# Mutating a minibinder against Strongyloidea apyrase

The binder covers a largely hydrophobic patch on apyrase from Strongyloidea, made up of the last strand in the sequence shown, the neighboring strands and their loops. This surface offers both backbone groups for hydrogen bonding and nonpolar side chains for packing.

Target sequence: MRIRDAAGYPLPGYLTHEAVQWSDKLQKWLFLPRKASKTFFVESEDEKKGTNLLIKGSPDLRTFDVVHIGGEGVKHPDRGFSAFDFIPDTDDKLIVAIKSKEVEGSDPESYITVFDVDGNVLVEDQKLADNYKFEGIYFV

The starting minibinder has 69 residues, with two helices and four strands. Its first strand pairs with the target's last.

Starting sequence: MLLEFLRRHRGIGVLLSANPASKDENDRILAGVNIYRDKKGKLRLDIPIVRFKTPEEKRRAIEEVKRLR

In silico complex, binder last:
């Protein structure tokens, strides 16, 4: 099964990824797609195709489970995931993620959020400093 | 300021990086985030803004952060 199909975005739709992690603790691949569309790609429309999807793949990538972070509907369709990692000492159950808003004619904006692997939002999007696309995460 | 933030955090320190408007990697912008639980157990973020005057200052700050682990 293809991940795009499992997530509900068959051709001519699309699913794009910038953030993927493997979890030994969960024995799963985790994907936070940046963009998802049920219709073919149009550049001016793509900037509002952000997702709230957390996709868990089996080790062999043959099966997928789809979680909607924060419930059904996308609250901020102009923000797309650009990075995430598991918060240390949480058994890979808590995720910190960065979203970016990249709209033509505007400076980029970044947001940080925390949710669990079941899609419960623990910290809603918080805007990060000024006009930077934050995409690197390092724990201290 | 970044080192002071990381030494004083009460939770998990997170360093975030961004590509600068400049193409010089030494201009990479850093922000610090402290992930912690408040007295009621609710997860919170504290987000200071950090800037460096020189590439050397930035490099030294990053190396010191690694030593705090």
């Amino acid at each position: 099964m293809r991940i795009r199909d499992a997530a509900g975005y068959p051709l001519p739709g699309y699913l794009t990824h910038e953030a993927v992690q493997w979890s030994d603790k969960l024995q799963k691949w985790l994907f936070l797609p940046r963009k998802a569309s049920k219709t073919f790609f149009v550049e001016s429309e793509d900037e509002k195709k952000g997702t709230n999807l957390l996709i868990k793949g089996s080790p062999d990538l043959r099966t997928f489970d789809v979680v909607h972070i924060g419930g059904e509907g996308v609250k901020h369709p102009d923000r797309g995931f650009s990075a995430f990692d598991f918060i240390p000492d949480t058994d890979d159950k808590l995720i910190v993620a960065i979203k970016s808003k990249e709209v033509e004619g505007s400076d980029p904006e970044s947001y940080i959020t925390v949710f669990d692997v079941d899609g419960n939002v623990l910290v809603e999007d918080q805007k990060l400093a000024d006009n930077y696309k934050f995409e690197g995460i390092y724990f201290v | 300021m970044l080192l002071e933030f990381l030494r004083r955090h009460r939770g998990i320190g997170v360093l975030l990086s961004a590509n600068p408007a400049s193409k010089d990697e030494n201009d990479r912008i850093l922000a610090g985030v402290n992930i912690y639980r408040d007295k009621k157990g609710k997860l919170r973020l504290d987000i200071p803004i950090v800037r460096f005057k020189t590439p050397e200052e930035k490099r030294r700050a990053i190396e010191e952060v690694k030593r705090l682990r």

Every structure and binding effect described here is predicted by computation, not measured. Each candidate is made from, and compared with, the incumbent, meaning the best design so far. Mutations are always in the binder.

## L43A

L43A is predicted to bind worse. The leucine, on the third strand, rests against target V114, L122 and V123. Alanine probably cannot reach across that hydrophobic cluster, although the candidate has no reliable pose to confirm this. The starting design stays.

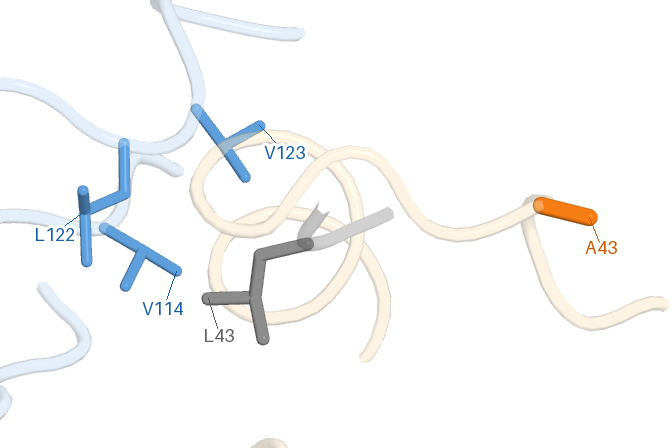
L43A laid onto the earlier pose near target V114, L122 and V123, with the old side chain gray, the new one orange and target residues blue. Dashes in these pictures mark polar contacts in a single prediction; the text counts only contacts that most of the models share.

## V14A/S17T

The predicted effect of V14A/S17T is positive. Both first-strand positions keep their contacts: alanine still touches target F139, and threonine retains the backbone hydrogen bonds to target E135 and G136. Elsewhere, binder L45 gains target V114, and binder K66 gains target Y138.

Threonine's preference for strands may help, or the smaller alanine may let the sheet settle, but neither mutation is tested alone. Both carry forward.

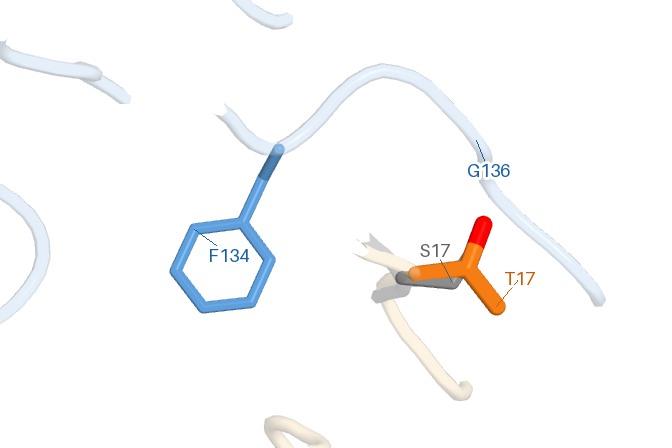
S17T beside target F134 and G136.

## K23R/R51H

K23R/R51H is expected to be a much weaker binder. Loop residue K23 only grazes target D107 and N131, whereas R51, on the fourth strand, forms a salt bridge with target D130 and a hydrogen bond to target Y132. The candidate cannot be placed with confidence. Histidine, shorter and mostly neutral, would struggle to replace those interactions, but K23R may contribute too.

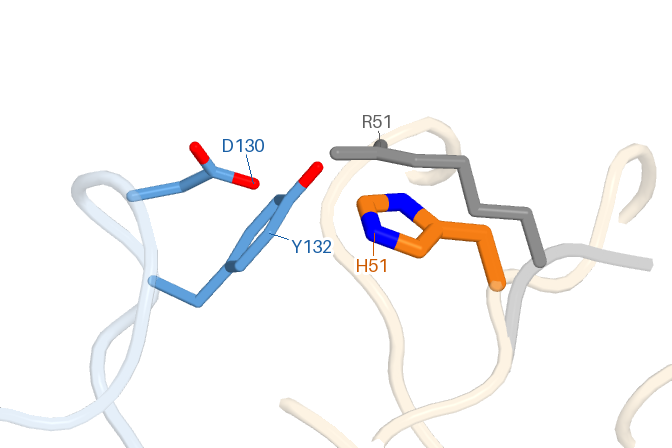
R51H laid onto the earlier pose, with target D130 and Y132.

## A14F/I47W

Predicted binding is weaker with A14F/I47W. Phenylalanine keeps alanine's contact with target F139 and adds target V96, I112 and I137. In the loop, tryptophan meets target L128 as isoleucine does, while binder R69 loses its packing against target Y138. The extra bulk may strain the fit despite the new contacts, and either mutation could be responsible.

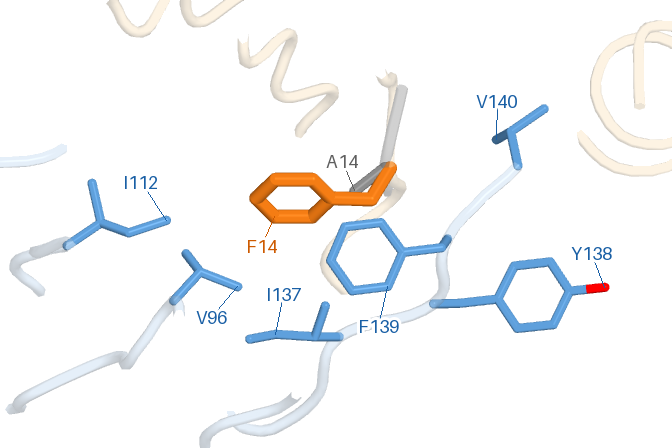
A14F among target V96, I112, I137 and F139.

## L45A

L45A has a strongly negative predicted effect. From the third strand, leucine spans target I112, V114 and V123. No dependable pose emerges with alanine, which plausibly leaves a hollow over these branched, nonpolar side chains.

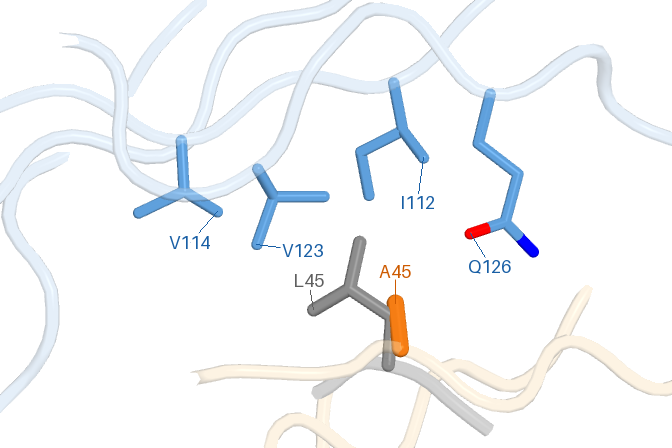
L45A with target I112, V114, V123 and Q126.

## V33A

V33A is predicted to bind far worse. Valine sits on the second strand against target I112, and the alanine candidate's placement is uncertain. Valine both packs well and favors strands, so trimming it may cost interface contact and sheet stability together.

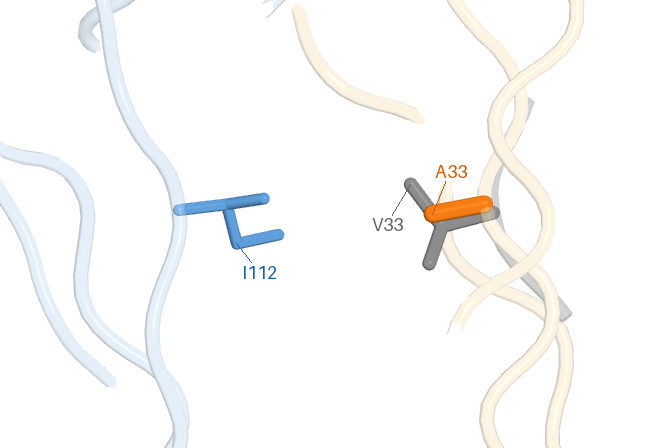
V33A next to target I112.

## R69A

R69A is expected to be a much stronger binder. The C-terminal arginine hydrogen-bonds to target Y138 and lies against both that ring and target V140. Alanine only brushes the tyrosine, and binder N19 also loses its hydrogen bond to target E135.

These losses do not explain the gain, though a long, charged side chain may be costly to hold against this fairly nonpolar spot. R69A joins V14A/S17T in the incumbent.

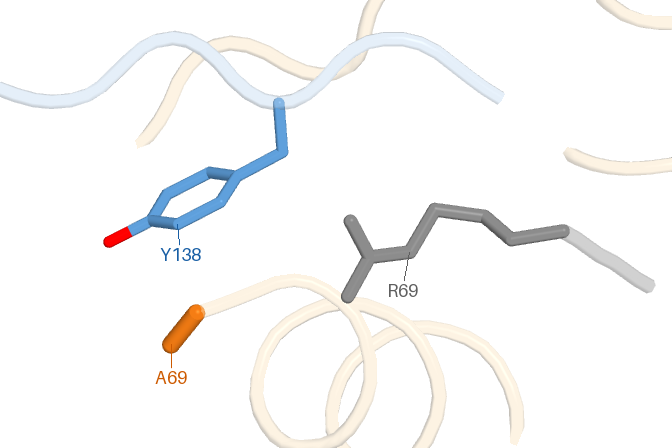
R69A near target Y138, with the old binder laid onto the new pose.

## A18G

With A18G, predicted binding is stronger. This first-strand position trades alanine's packing against target F134 for a backbone hydrogen bond to target Y132. Binder I12, P20 and A21 gain contacts with target I87, Y132 and P108, respectively, while binder R7 leaves target V140. Glycine's backbone freedom may let the strand follow the target more closely. A18G is kept.

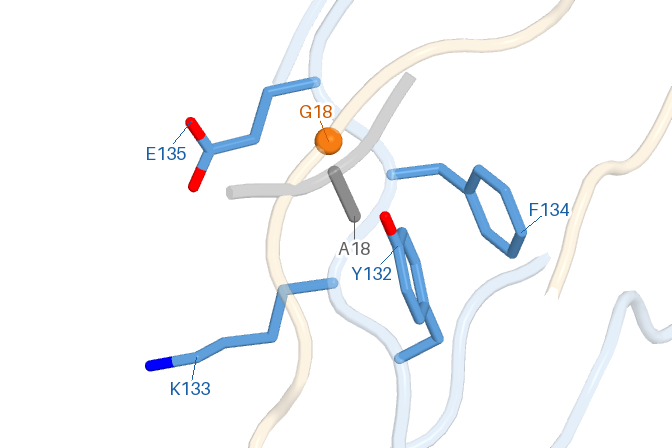
A18G alongside target Y132, K133, F134 and E135.

## N26Q

The predicted effect of N26Q is strongly negative. This loop asparagine has no consistent contact with the target, and the glutamine candidate lacks a reliable pose, so contacts offer no explanation. Asparagine may support the loop's own shape.

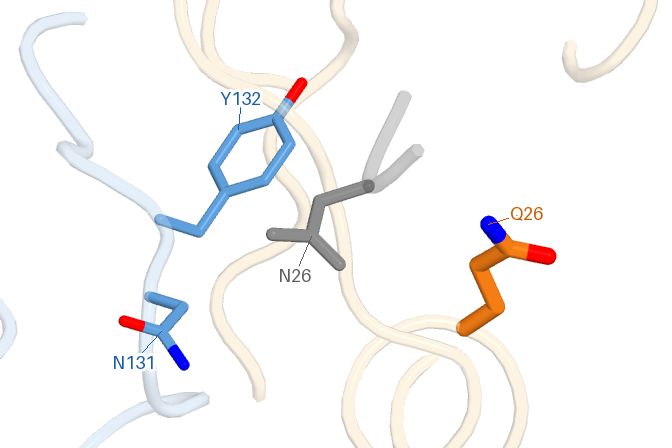
N26Q laid onto the earlier pose, near target N131 and Y132.

## N26G/L45Y

N26G/L45Y is predicted to bind much worse. In the incumbent, N26 has no lasting target partner, while L45 nestles among target I112, V114, V123 and Q126. The candidate's pose is unresolved. Tyrosine's rigid ring and hydroxyl may fit that site poorly, and glycine may loosen the loop, but the effects cannot be separated.

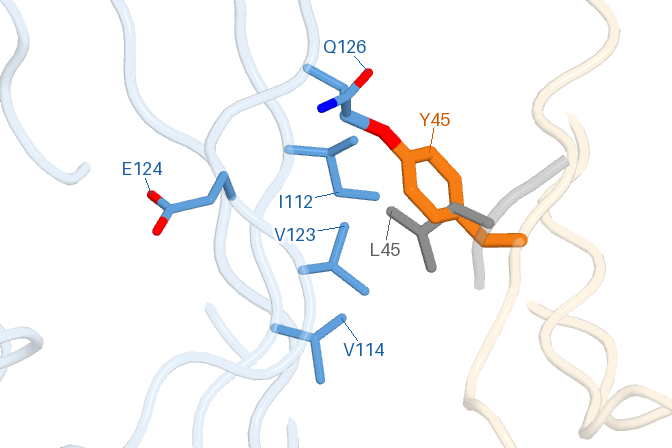
L45Y among target I112, V114, V123 and Q126.

## A14Y

A14Y makes predicted binding far weaker. Tyrosine keeps target F139 and adds target P88, but binder L3, I12 and L16 lose their respective contacts with target V140, I87 and I112. Together with the earlier phenylalanine candidate, this suggests that a ring here disturbs the surrounding packing.

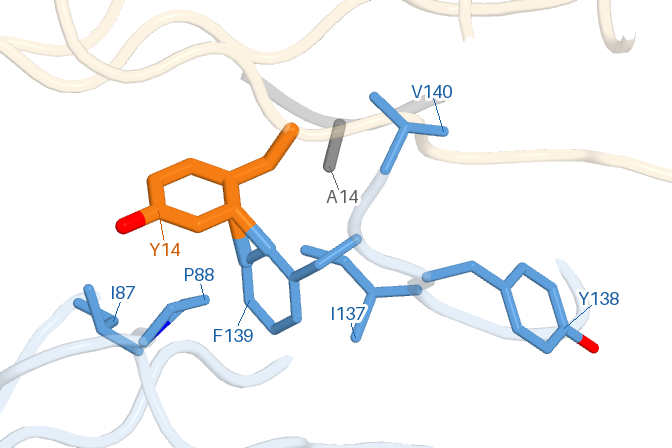
A14Y with target I87, P88, F139 and V140.

## L15R/A31V

L15R/A31V is expected to be a far weaker binder. On the first strand, L15 pairs through its backbone with target Y138, and on the second, A31 touches target F134. The candidate yields no trustworthy arrangement. Arginine could in principle keep the backbone bond but adds charge, while valine may crowd the target's ring. Either could account for the result.

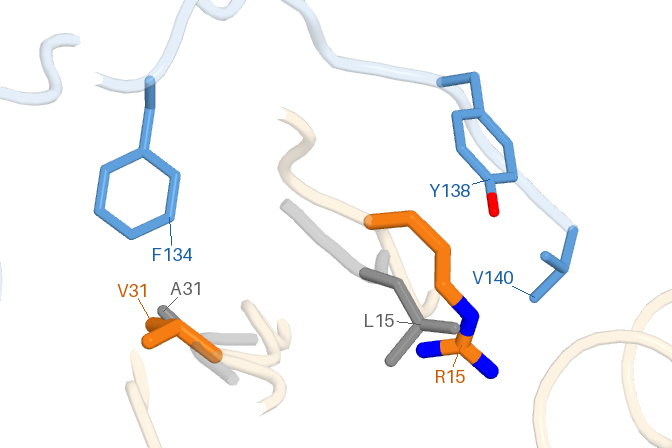
L15R/A31V with target F134, Y138 and V140.

## I12F

Predicted binding is much weaker for I12F. Isoleucine, on the first strand, fits against target I87, P88 and F139. Phenylalanine keeps the latter two but exchanges I87 for target D89, probably a poorer partner for a nonpolar ring. Binder D27 also loses its hydrogen bond to target Y132. New contacts from binder N19 to target E135 and binder I35 to target F139 apparently do not compensate.

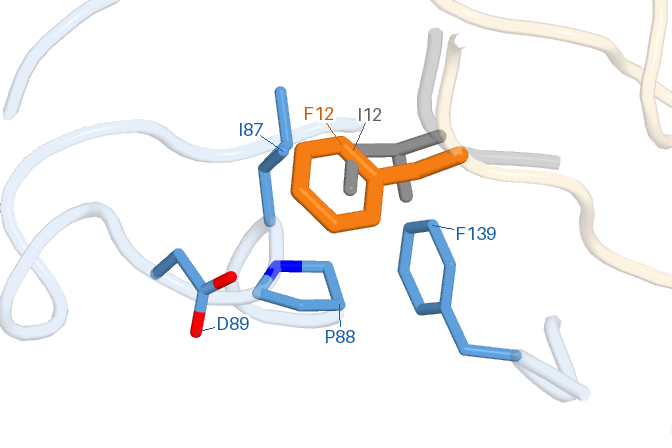
I12F beside target I87, P88, D89 and F139.

## N19K

N19K leaves predicted binding essentially unchanged. Both residues pair with target K133 through the backbone, which may explain why this first-strand position tolerates the swap. Binder I12 loses touch with target I87, and the incumbent keeps its asparagine.

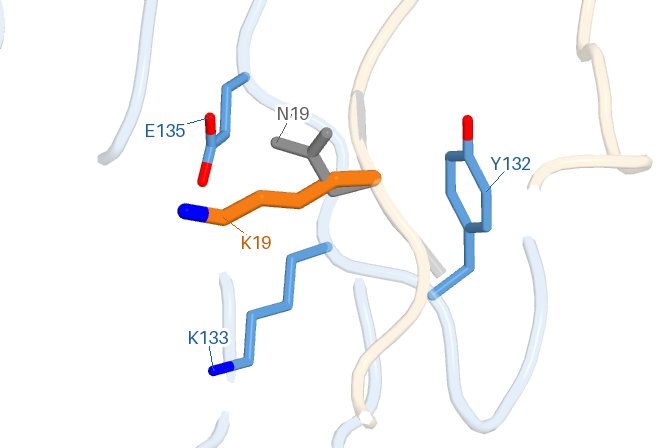
N19K near target Y132, K133 and E135.

## I29W

I29W is predicted to bind worse. The second-strand isoleucine leans on target Y132, which tryptophan hardly touches despite its size. Binder D27 loses its hydrogen bond to the same tyrosine, and binder I12 and I49 lose target I87 and A129, respectively. The broad indole seems to be a poor match for this spot.

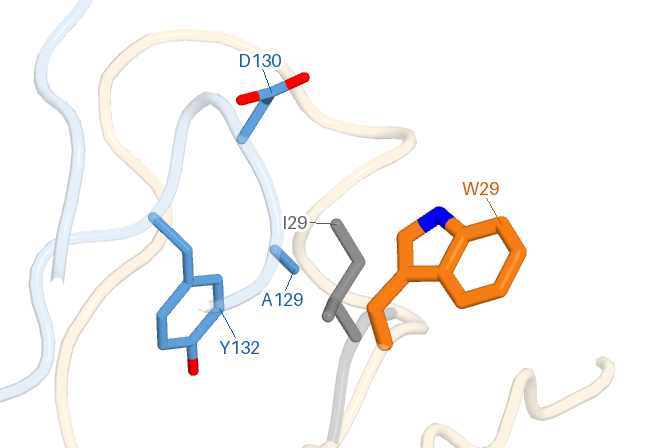
I29W with target A129, D130 and Y132.

## I35F

For I35F, the predicted effect is strongly negative. This second-strand position keeps target I87 and V96 and adds target F139. However, binder G18 and N19 lose their backbone hydrogen bonds to target Y132 and K133, and binder I12 loses target I87. The ring may shift the sheet enough to disrupt strand pairing farther along.

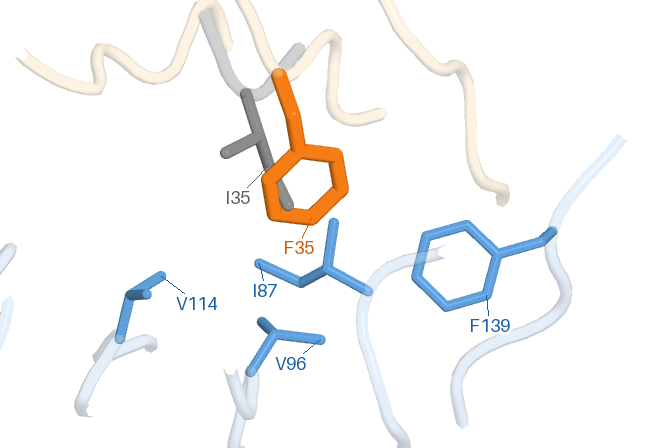
I35F among target I87, V96, V114 and F139.

## L16F

L16F is expected to be a much weaker binder. Leucine projects from the first strand into a pocket formed by target I112, L128, F134 and I137. Phenylalanine is also hydrophobic, so size or shape is the likelier problem, though there is no convincing pose to inspect.

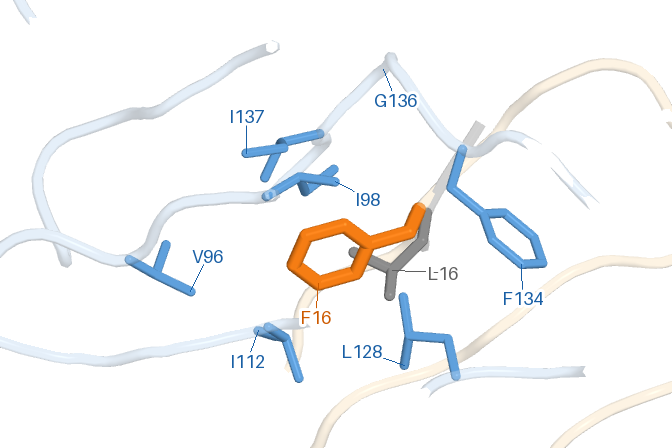
L16F surrounded by target I112, L128, F134 and I137.

## The final design

The best design overall is V14A/S17T/A18G/R69A. It is predicted to bind far better than the start, and its interface is modelled with confidence.

Final sequence: MLLEFLRRHRGIGALLTGNPASKDENDRILAGVNIYRDKKGKLRLDIPIVRFKTPEEKRRAIEEVKRLA

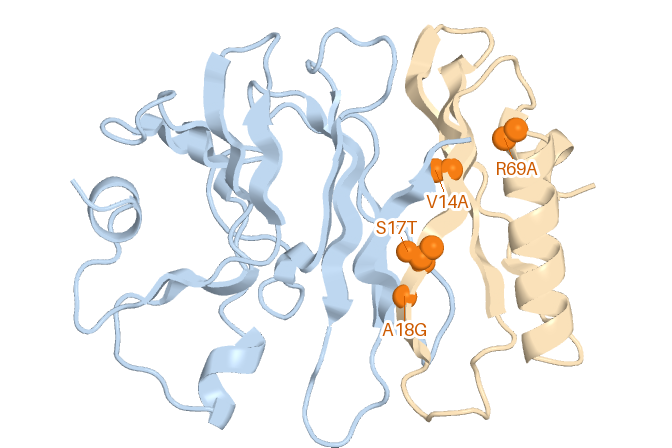
The final complex, with the target pale blue, the binder pale orange and side chains that differ from the start as orange spheres.

## What this target wants from a binder

The predictions favor a binder strand that pairs through its backbone along target N131 to V140, supported by medium-sized aliphatic side chains. Binder L16 fills the pocket beside target F134, while binder V33, L43 and L45 cover the patch around target I112 and V123. Binder I12 and I35 meet target I87, and binder I29 meets target Y132.

Small residues are favored at binder positions 18 (glycine) and 69 (alanine), with A14 and T17 supported only as a pair. The predictions also favor keeping binder N26 and, less certainly, R51.

They argue against trimming binder V33, L43 or L45 to alanine, and against the aromatic replacements tried alone at positions 12, 14, 16, 29 and 35. On this surface, a larger side chain often adds a local contact while costing others elsewhere.